The binder covers a mostly helical face of a Nif11-like leader peptide family natural product precursor from an unclassified Synechococcus. Leucines and alanine make this surface partly hydrophobic, with glutamines and charged side chains alongside. The binder is a nanobody, numbered sequentially along its chain rather than by an antibody scheme. All structures here are predicted, and every outcome is computed from them rather than measured.

Target sequence: MSLTAVIDFMRAVKITPLLGDQVKTARERASQRCQGGFDDEYLDQLVKLAEQAGYKISVKELRQVPGFLPVNDPN

Starting nanobody: QVQLQESGGGLVQAGGSLRLSCAASGYTSSIAFTGWYRQAPGKEREFVAAINRGGGTYYADSVKGRFTISRDNAKNTVYLQMNSLKPEDTAVYYCAATDFRGGPRTYWGQGTQVTVSS

In silico complex, binder last:
């Protein structure tokens, strides 16, 4: 099981203004939709952004990385 | 390796419209994201809008519904159509582009002034 591409994507999100701001915008919109847990539309948007940035990742891999995933993390 | 040139800024009355252009030159085929930021005096630079290679768009809440980002791939140009302008939209608008070939890299234009008078 390798999460290397997800980790690289997470770093790119932190250091890249345009990528980071698109992710932030998607997360904020998802937080208005979601009652808790994961928002599938948000995760699909992250996969698409990652692919356009050159990172091949999946929704399954994203669910394994806590830093992105709970739009409305219950704590 | 990528140069961005903004144009279309100026002085406009509140309620008016402007269209900003960001022309990209150089090694542009690897650009994944292009977008707009703005910075008013005494404030931090803030995100306005982005368009990605696949055509998806993202907007800051403060401009959603009033501004539209679009792209003409034949001209390597991204546009920001700004409608219903308000004095609080007054800022220097910067074009930014990011590629990821060899790691993430962001290129910035020099900015174009937009002034909205009441």
């Amino acid at each position: 099981m390798s999460l290397t591409a997800v980790i690289d994507f997470m770093r790119a999100v932190k250091i890249t203004p345009l990528l980071g701001d698109q992710v932030k915008t998607a997360r904020e919109r998802a937080s208005q939709r979601c009652q808790g847990g994961f928002d599938d539309e948000y995760l699909d948007q992250l996969v698409k952004l990652a692919e356009q940035a050159g990172y091949k990742i999946s929704v399954k891999e994203l669910r394994q990385v806590p830093g992105f995933l709970p739009v409305n993390d219950p704590n | 390796q990528v140069q961005l040139q903004e144009s279309g800024g100026g002085l406009v009355q509140a309620g008016g419209s402007l269209r900003l252009s960001c022309a990209a030159s150089g090694y542009t085929s690897s650009i994944a994201f292009t977008g707009w930021y703005r910075q008013a005096p005494g404030k931090e630079r803030e995100f306005v809008a982005a368009i990605n290679r696949g055509g998806g768009t993202y907007y800051a809440d403060s401009v959603k519904g009033r501004f539209t980002i679009s792209r003409d791939n034949a001209k390597n140009t991204v546009y920001l159509q700004m409608n219903s302008l308000k004095p609080e939209d007054t800022a220097v608008y910067y074009c930014a582009a990011t590629d990821f070939r060899g790691g993430p890299r962001t290129y910035w234009g020099q900015g174009t002034q937009v002034t909205v008078s009441s």

## Variant 1: A50M and Y58G

In CDR2, A50 rests on target Q22, while Y58 spans target Q22, T25, A26 and L49. Predicted affinity after A50M and Y58G is reduced, so the starting design remains the running best. M50 adds target L18, but G58 only grazes Q22. The extra reach of methionine probably cannot repay the loss of a broad ring.

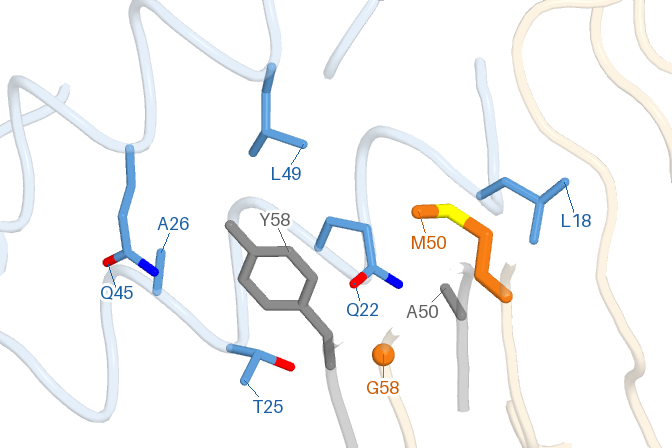
Y58G and A50M near target L18, Q22, T25 and L49, with old side chains gray, new ones orange and target residues blue. In every panel, a dashed line is a polar contact in that particular model; only those that persist from model to model count as bonds in the text.

## Variant 2: F100L and T106Y

In CDR3, F100 lies against target T16, L19, A53 and Y55, and T106 brushes target T16 and P17. Adding F100L and T106Y should make binding far weaker. No reliable pose emerges. Leucine may fit the ring's site poorly, or tyrosine may crowd the edge.

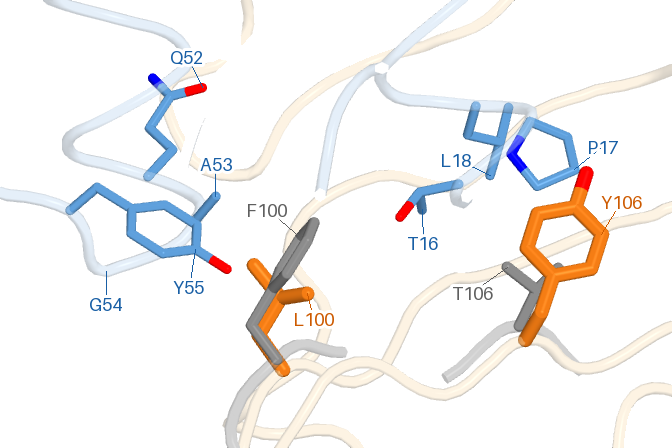
F100L and T106Y overlaid on the earlier pose, near target T16, P17, A53 and Y55.

## Variant 3: F33N and Y58L

F33 in CDR1 bridges two helices, touching target L18, L19, Q22, L49, Q52 and A53, and Y58 covers the patch around target Q22. The F33N and Y58L variant is predicted to bind far worse. The model cannot place it confidently, plausibly because two large packing surfaces go at once.

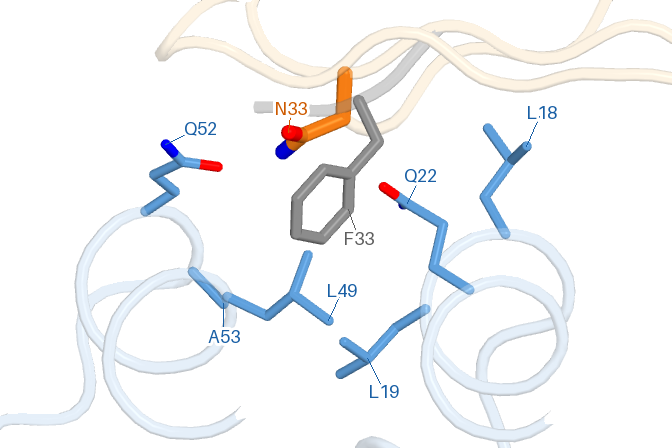
F33N overlaid on the earlier pose, among target L18, L19, L49 and A53.

## Variant 4: R53S and T98E

R53 in CDR2 skims target Q52, and T98 in CDR3 sits on target T16. For R53S with T98E, the prediction is a gain in complex formation, and this becomes the running best. S53 still only skims Q52. E98 packs along target T16, P17 and L18 and hydrogen-bonds to the backbone of L18 and L19. Amides at the start of a helix often lack partners and welcome a carboxylate, so E98 is the likelier contributor, though it is not tested alone.

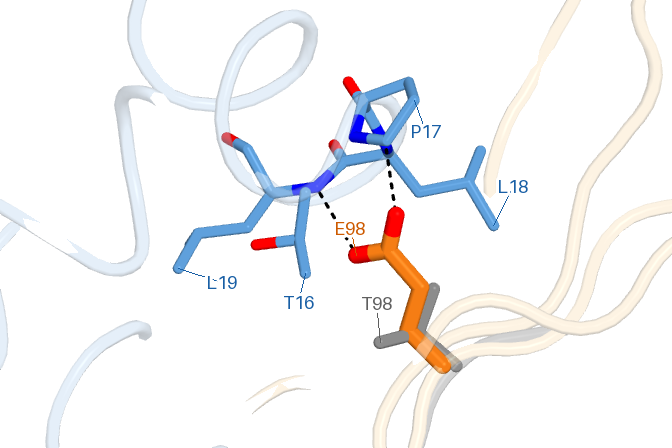
T98E beside target T16, P17, L18 and L19.

## Variant 5: T34I and E98M

T34 in CDR1 grazes target L18, and E98 holds the backbone of target L18 and L19. With T34I and E98M, modelled binding worsens sharply. No trustworthy pose remains. Methionine cannot replace the carboxylate's hydrogen bonds, a likely cost, although I34 may contribute.

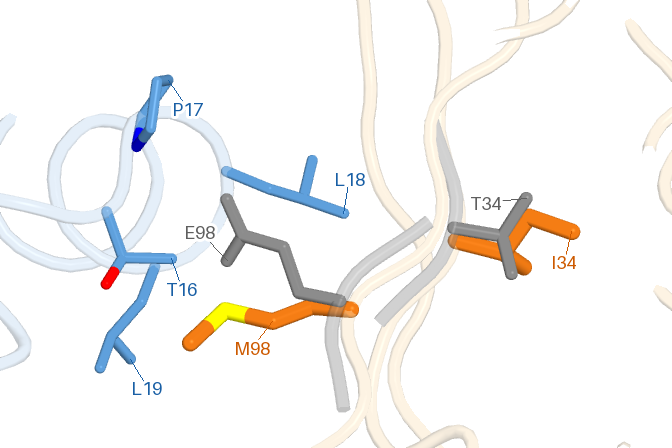
E98M and T34I near target T16, P17, L18 and L19.

## Variant 6: S53A

Binder S53 makes only glancing contact with target Q52. Assuming the binder acquires S53A, the complex is predicted to be about as stable as before, and the running best keeps serine. The alanine has no consistent target contact, suggesting that the hydroxyl contributes little at this stage.

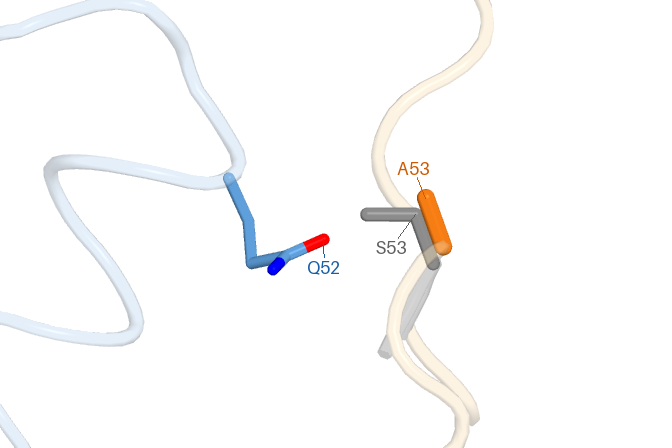
S53A beside target Q52.

## Variant 7: A32S and P104K

A32 in CDR1 lightly touches target Q52 and A53, while P104 in CDR3 packs against target A12 and I15. Computed affinity after A32S and P104K is greatly reduced. The docking becomes uncertain. Proline offers a nonpolar contact and restrains the loop, and lysine may forfeit both, though A32S cannot be cleared of blame.

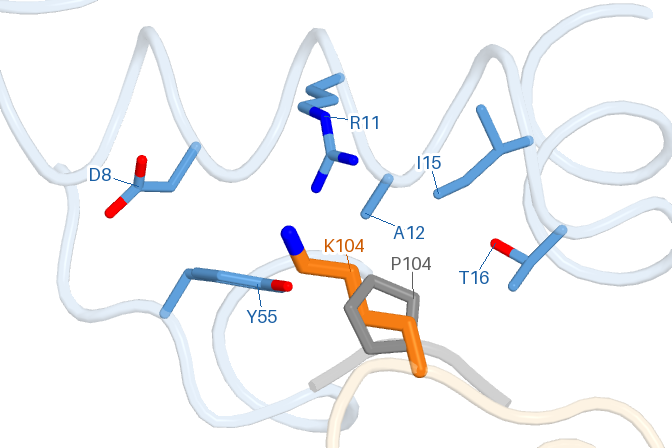
P104K overlaid on the earlier pose, near target R11, A12 and I15.

## Variant 8: G35R and A50V

G35 in CDR1 just reaches target L18, and A50 meets target Q22. Adding G35R and A50V should weaken binding considerably. There is no convincing pose to inspect. Both mutations add bulk, and I suspect arginine has little room beside L18.

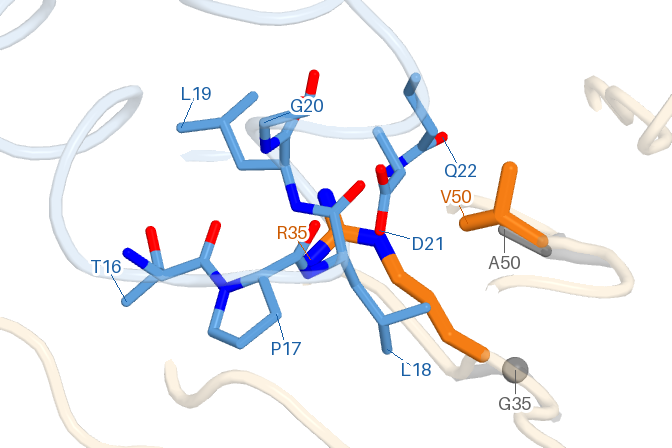
A50V and G35R overlaid on the earlier pose, near target L18, D21 and Q22.

## Variant 9: N52D

Binder N52 in CDR2 packs against target Q52 and hydrogen-bonds to it. The N52D variant is predicted to bind better and becomes the running best. D52 keeps the packing and loses the bond, but binder S53 and the backbone of binder G54 now bond to that glutamine. Aspartate may settle the turn so that its neighbours engage the target.

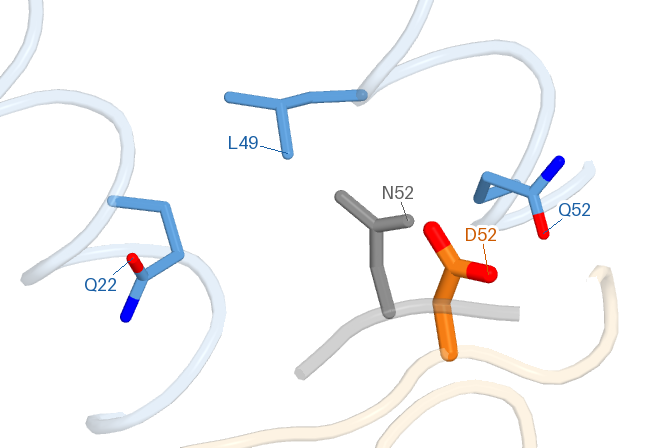
N52D near target Q22, L49 and Q52.

## Variant 10: F100I and T106I

F100 now contacts target A12, T16, L19, A53 and Y55, and T106 rests on target P17. F100I with T106I brings a large predicted loss in complex formation. Again no dependable pose is found. As in variant 2, an aliphatic side chain may be a poor substitute for the ring, but position 106 changes too.

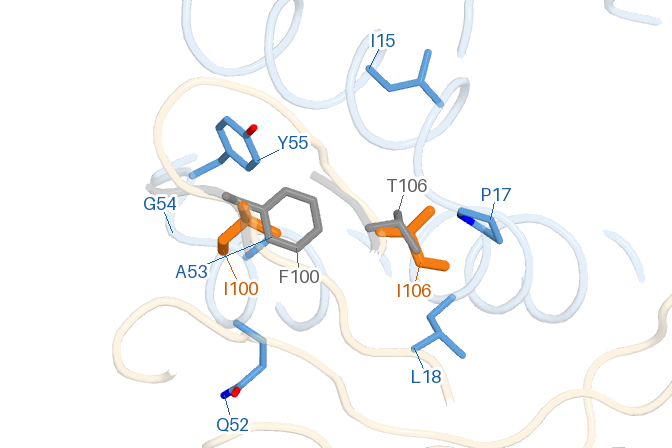
F100I and T106I overlaid on the earlier pose, near target P17, A53 and Y55.

## Variant 11: F33L and A96W

F33 lies across target L18, L19, L49, Q52 and A53, and A96 in CDR3 also touches L18. With F33L and A96W, computed binding worsens greatly. The model settles on no clear placement. Leucine may underfill the space between the helices, while tryptophan may overfill alanine's place.

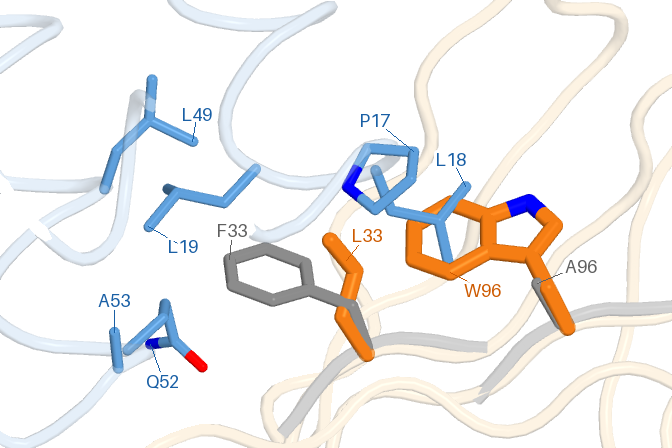
F33L and A96W overlaid on the earlier pose, near target L18, L19 and L49.

## Variant 12: T34M and R105K

T34 has marginal contact with target L18, as does R105 in CDR3 with target T16. If the binder acquires T34M and R105K, the complex should be more stable, and both enter the running best. The new side chains remain peripheral. Binder F33 and A50 regain target Q22, F47 loses L18 and Q22, and S53 now bonds to target Q52 through its backbone. These shifts do not clearly explain the gain.

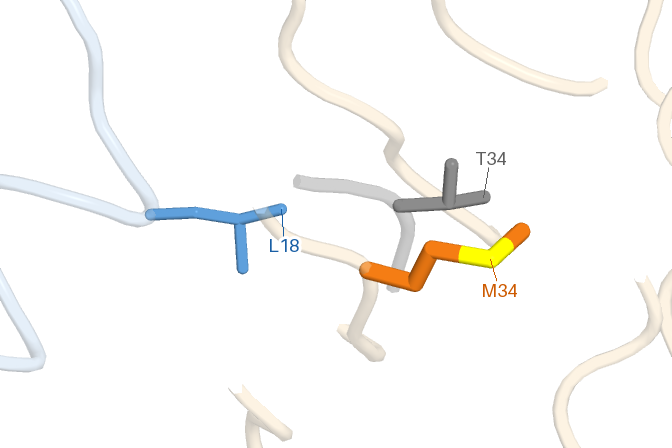
T34M beside target L18.

## Variant 13: F100I

In the running best, F100 packs against target T16, L19 and A53. Predicted affinity after F100I alone is much reduced. I100 keeps those neighbours and even reaches target Y55, so the contacts do not account for the drop. The flat ring presumably fits the surface, or supports CDR3, in a way that isoleucine cannot.

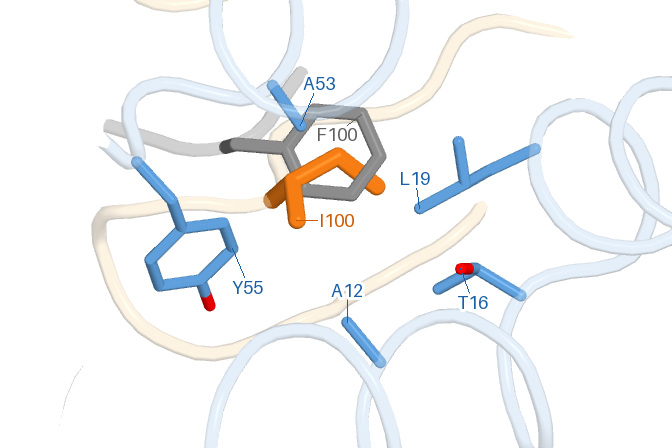
F100I among target T16, L19, A53 and Y55.

## Variant 14: E98S and F100V

E98 packs along target T16 to L18 and bonds to the L18 and L19 backbone, while F100 covers target T16, L19 and A53. Adding E98S and F100V should make binding weaker. S98 loses the backbone bonds, and V100 touches only target A53 and Y55. Both seem too short to do their predecessors' work. Yet the loss is milder than with F100I alone, so size cannot be the whole explanation.

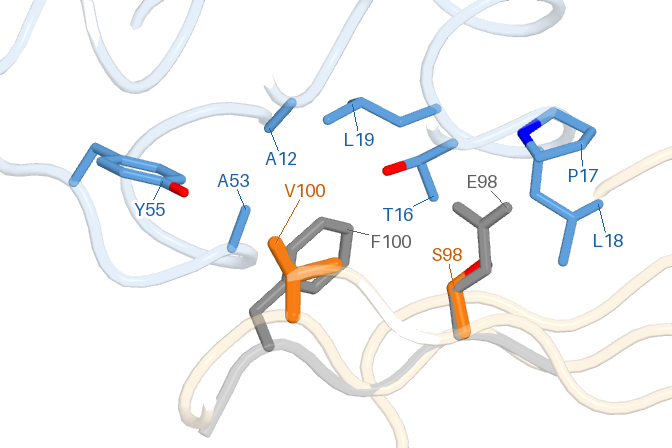
F100V and E98S near target T16, L18, L19, A53 and Y55.

## Variant 15: Y58N and T106L

Y58 now lies on target Q22 and T25 and hydrogen-bonds to target Q45, and T106 touches target P17. The Y58N and T106L variant is expected to bind far worse. N58 packs against and bonds to Q22 but gives up T25 and Q45. L106 keeps P17, although binder W108 loses it. Even a new salt bridge from binder D61 to target R29 does not compensate, perhaps because tyrosine's reach matters more.

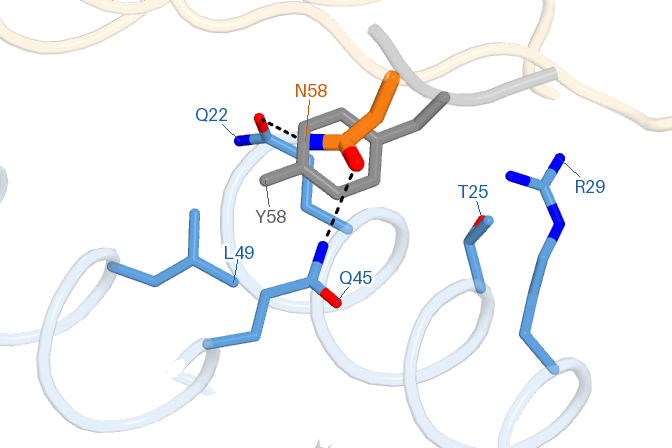
Y58N near target Q22, T25, R29 and Q45.

## Variant 16: F33D and Y58N

F33 spans target L18, L19, Q22, L49, Q52 and A53, and Y58 touches target Q22, T25 and Q45. For F33D with Y58N, the model gives a large loss in complex formation. D33 retains L18 and hydrogen-bonds to Q22, while N58 touches only Q22. Much of the packing disappears, and a charge beside the leucines is probably costly to desolvate.

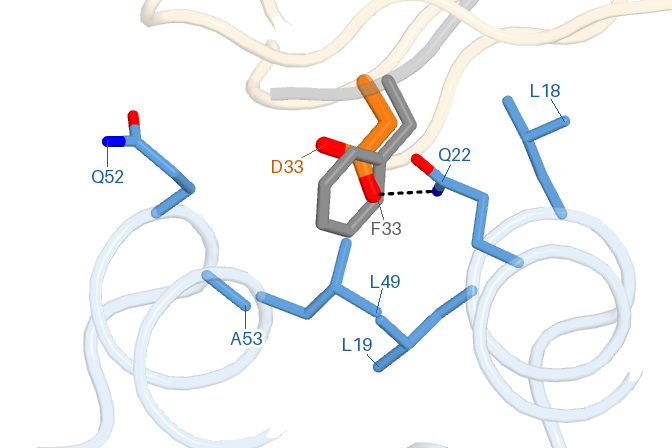
F33D among target L18, L19, Q22, L49 and A53.

## Variant 17: A32H and G35V

A32 brushes target Q52, and G35 brushes target L18. With A32H and G35V, predicted binding worsens markedly. No pose is well supported. As in variant 8, enlarging G35 may crowd the interface or strain the nanobody, though histidine could also be responsible.

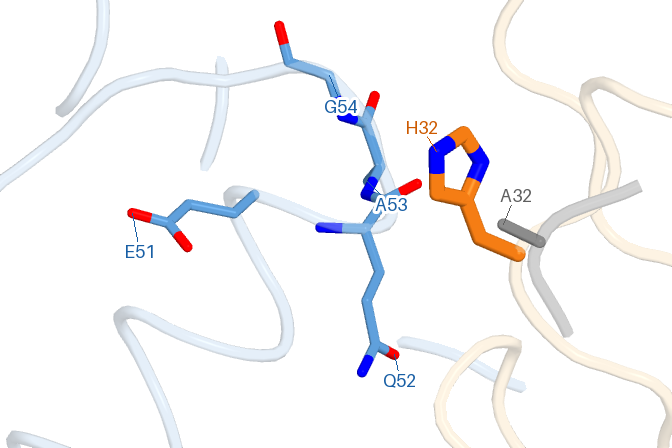
A32H overlaid on the earlier pose, near target E51, Q52 and A53.

## Variant 18: D52N and S53R

Binder D52 and S53 both pack against target Q52, with S53 also bonding to it through the backbone. Should the binder revert through D52N and S53R, the complex is predicted to be less stable, so neither is kept. N52 regains its hydrogen bond, but R53 only grazes the glutamine. The bonds from binder T57 to target R29 and binder Y58 to target Q45 also vanish, suggesting that aspartate and serine help seat CDR2 as a whole.

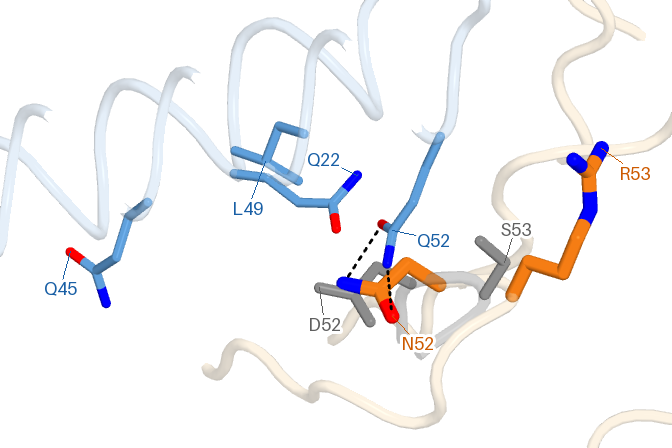
D52N and S53R near target Q22, Q45, L49 and Q52.

## What the target wants

The overall best is variant 12, which carries T34M, N52D, R53S, T98E and R105K. It has a confidently modelled interface and is predicted to bind far better than the starting design.

Final nanobody: QVQLQESGGGLVQAGGSLRLSCAASGYTSSIAFMGWYRQAPGKEREFVAAIDSGGGTYYADSVKGRFTISRDNAKNTVYLQMNSLKPEDTAVYYCAAEDFRGGPKTYWGQGTQVTVSS

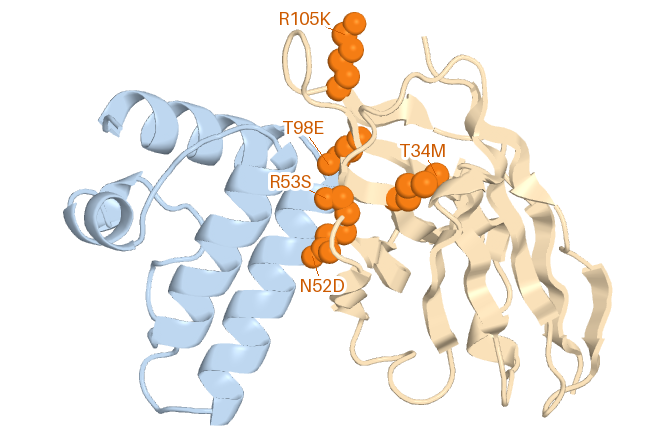
The final complex, with the target pale blue, the binder pale orange and side chains that differ from the start as orange spheres.

The predictions favor aromatic packing around target L18, L19, Q22, L49 and A53, supplied by binder F33, Y58 and F100. Every variant replacing one of these fares worse, though only F100 is tested alone. Framework Y37, never mutated, adds hydrogen bonds to target D21 and the P17 and L18 backbone.

They also favor a glutamate at binder position 98 that reaches the backbone of target L18 and L19, and an aspartate at 52 followed by a small residue facing target Q52. M34 and K105 help as a pair, for reasons the contacts leave open.

On the weaker evidence of paired mutations, the predictions favor keeping binder A32, G35, A50 and A96 small, P104 against target A12 and I15, and threonine at 106. They argue against crowding target L18 or trading the aromatic rings for aliphatic or short polar side chains, even when the trade brings a new hydrogen bond.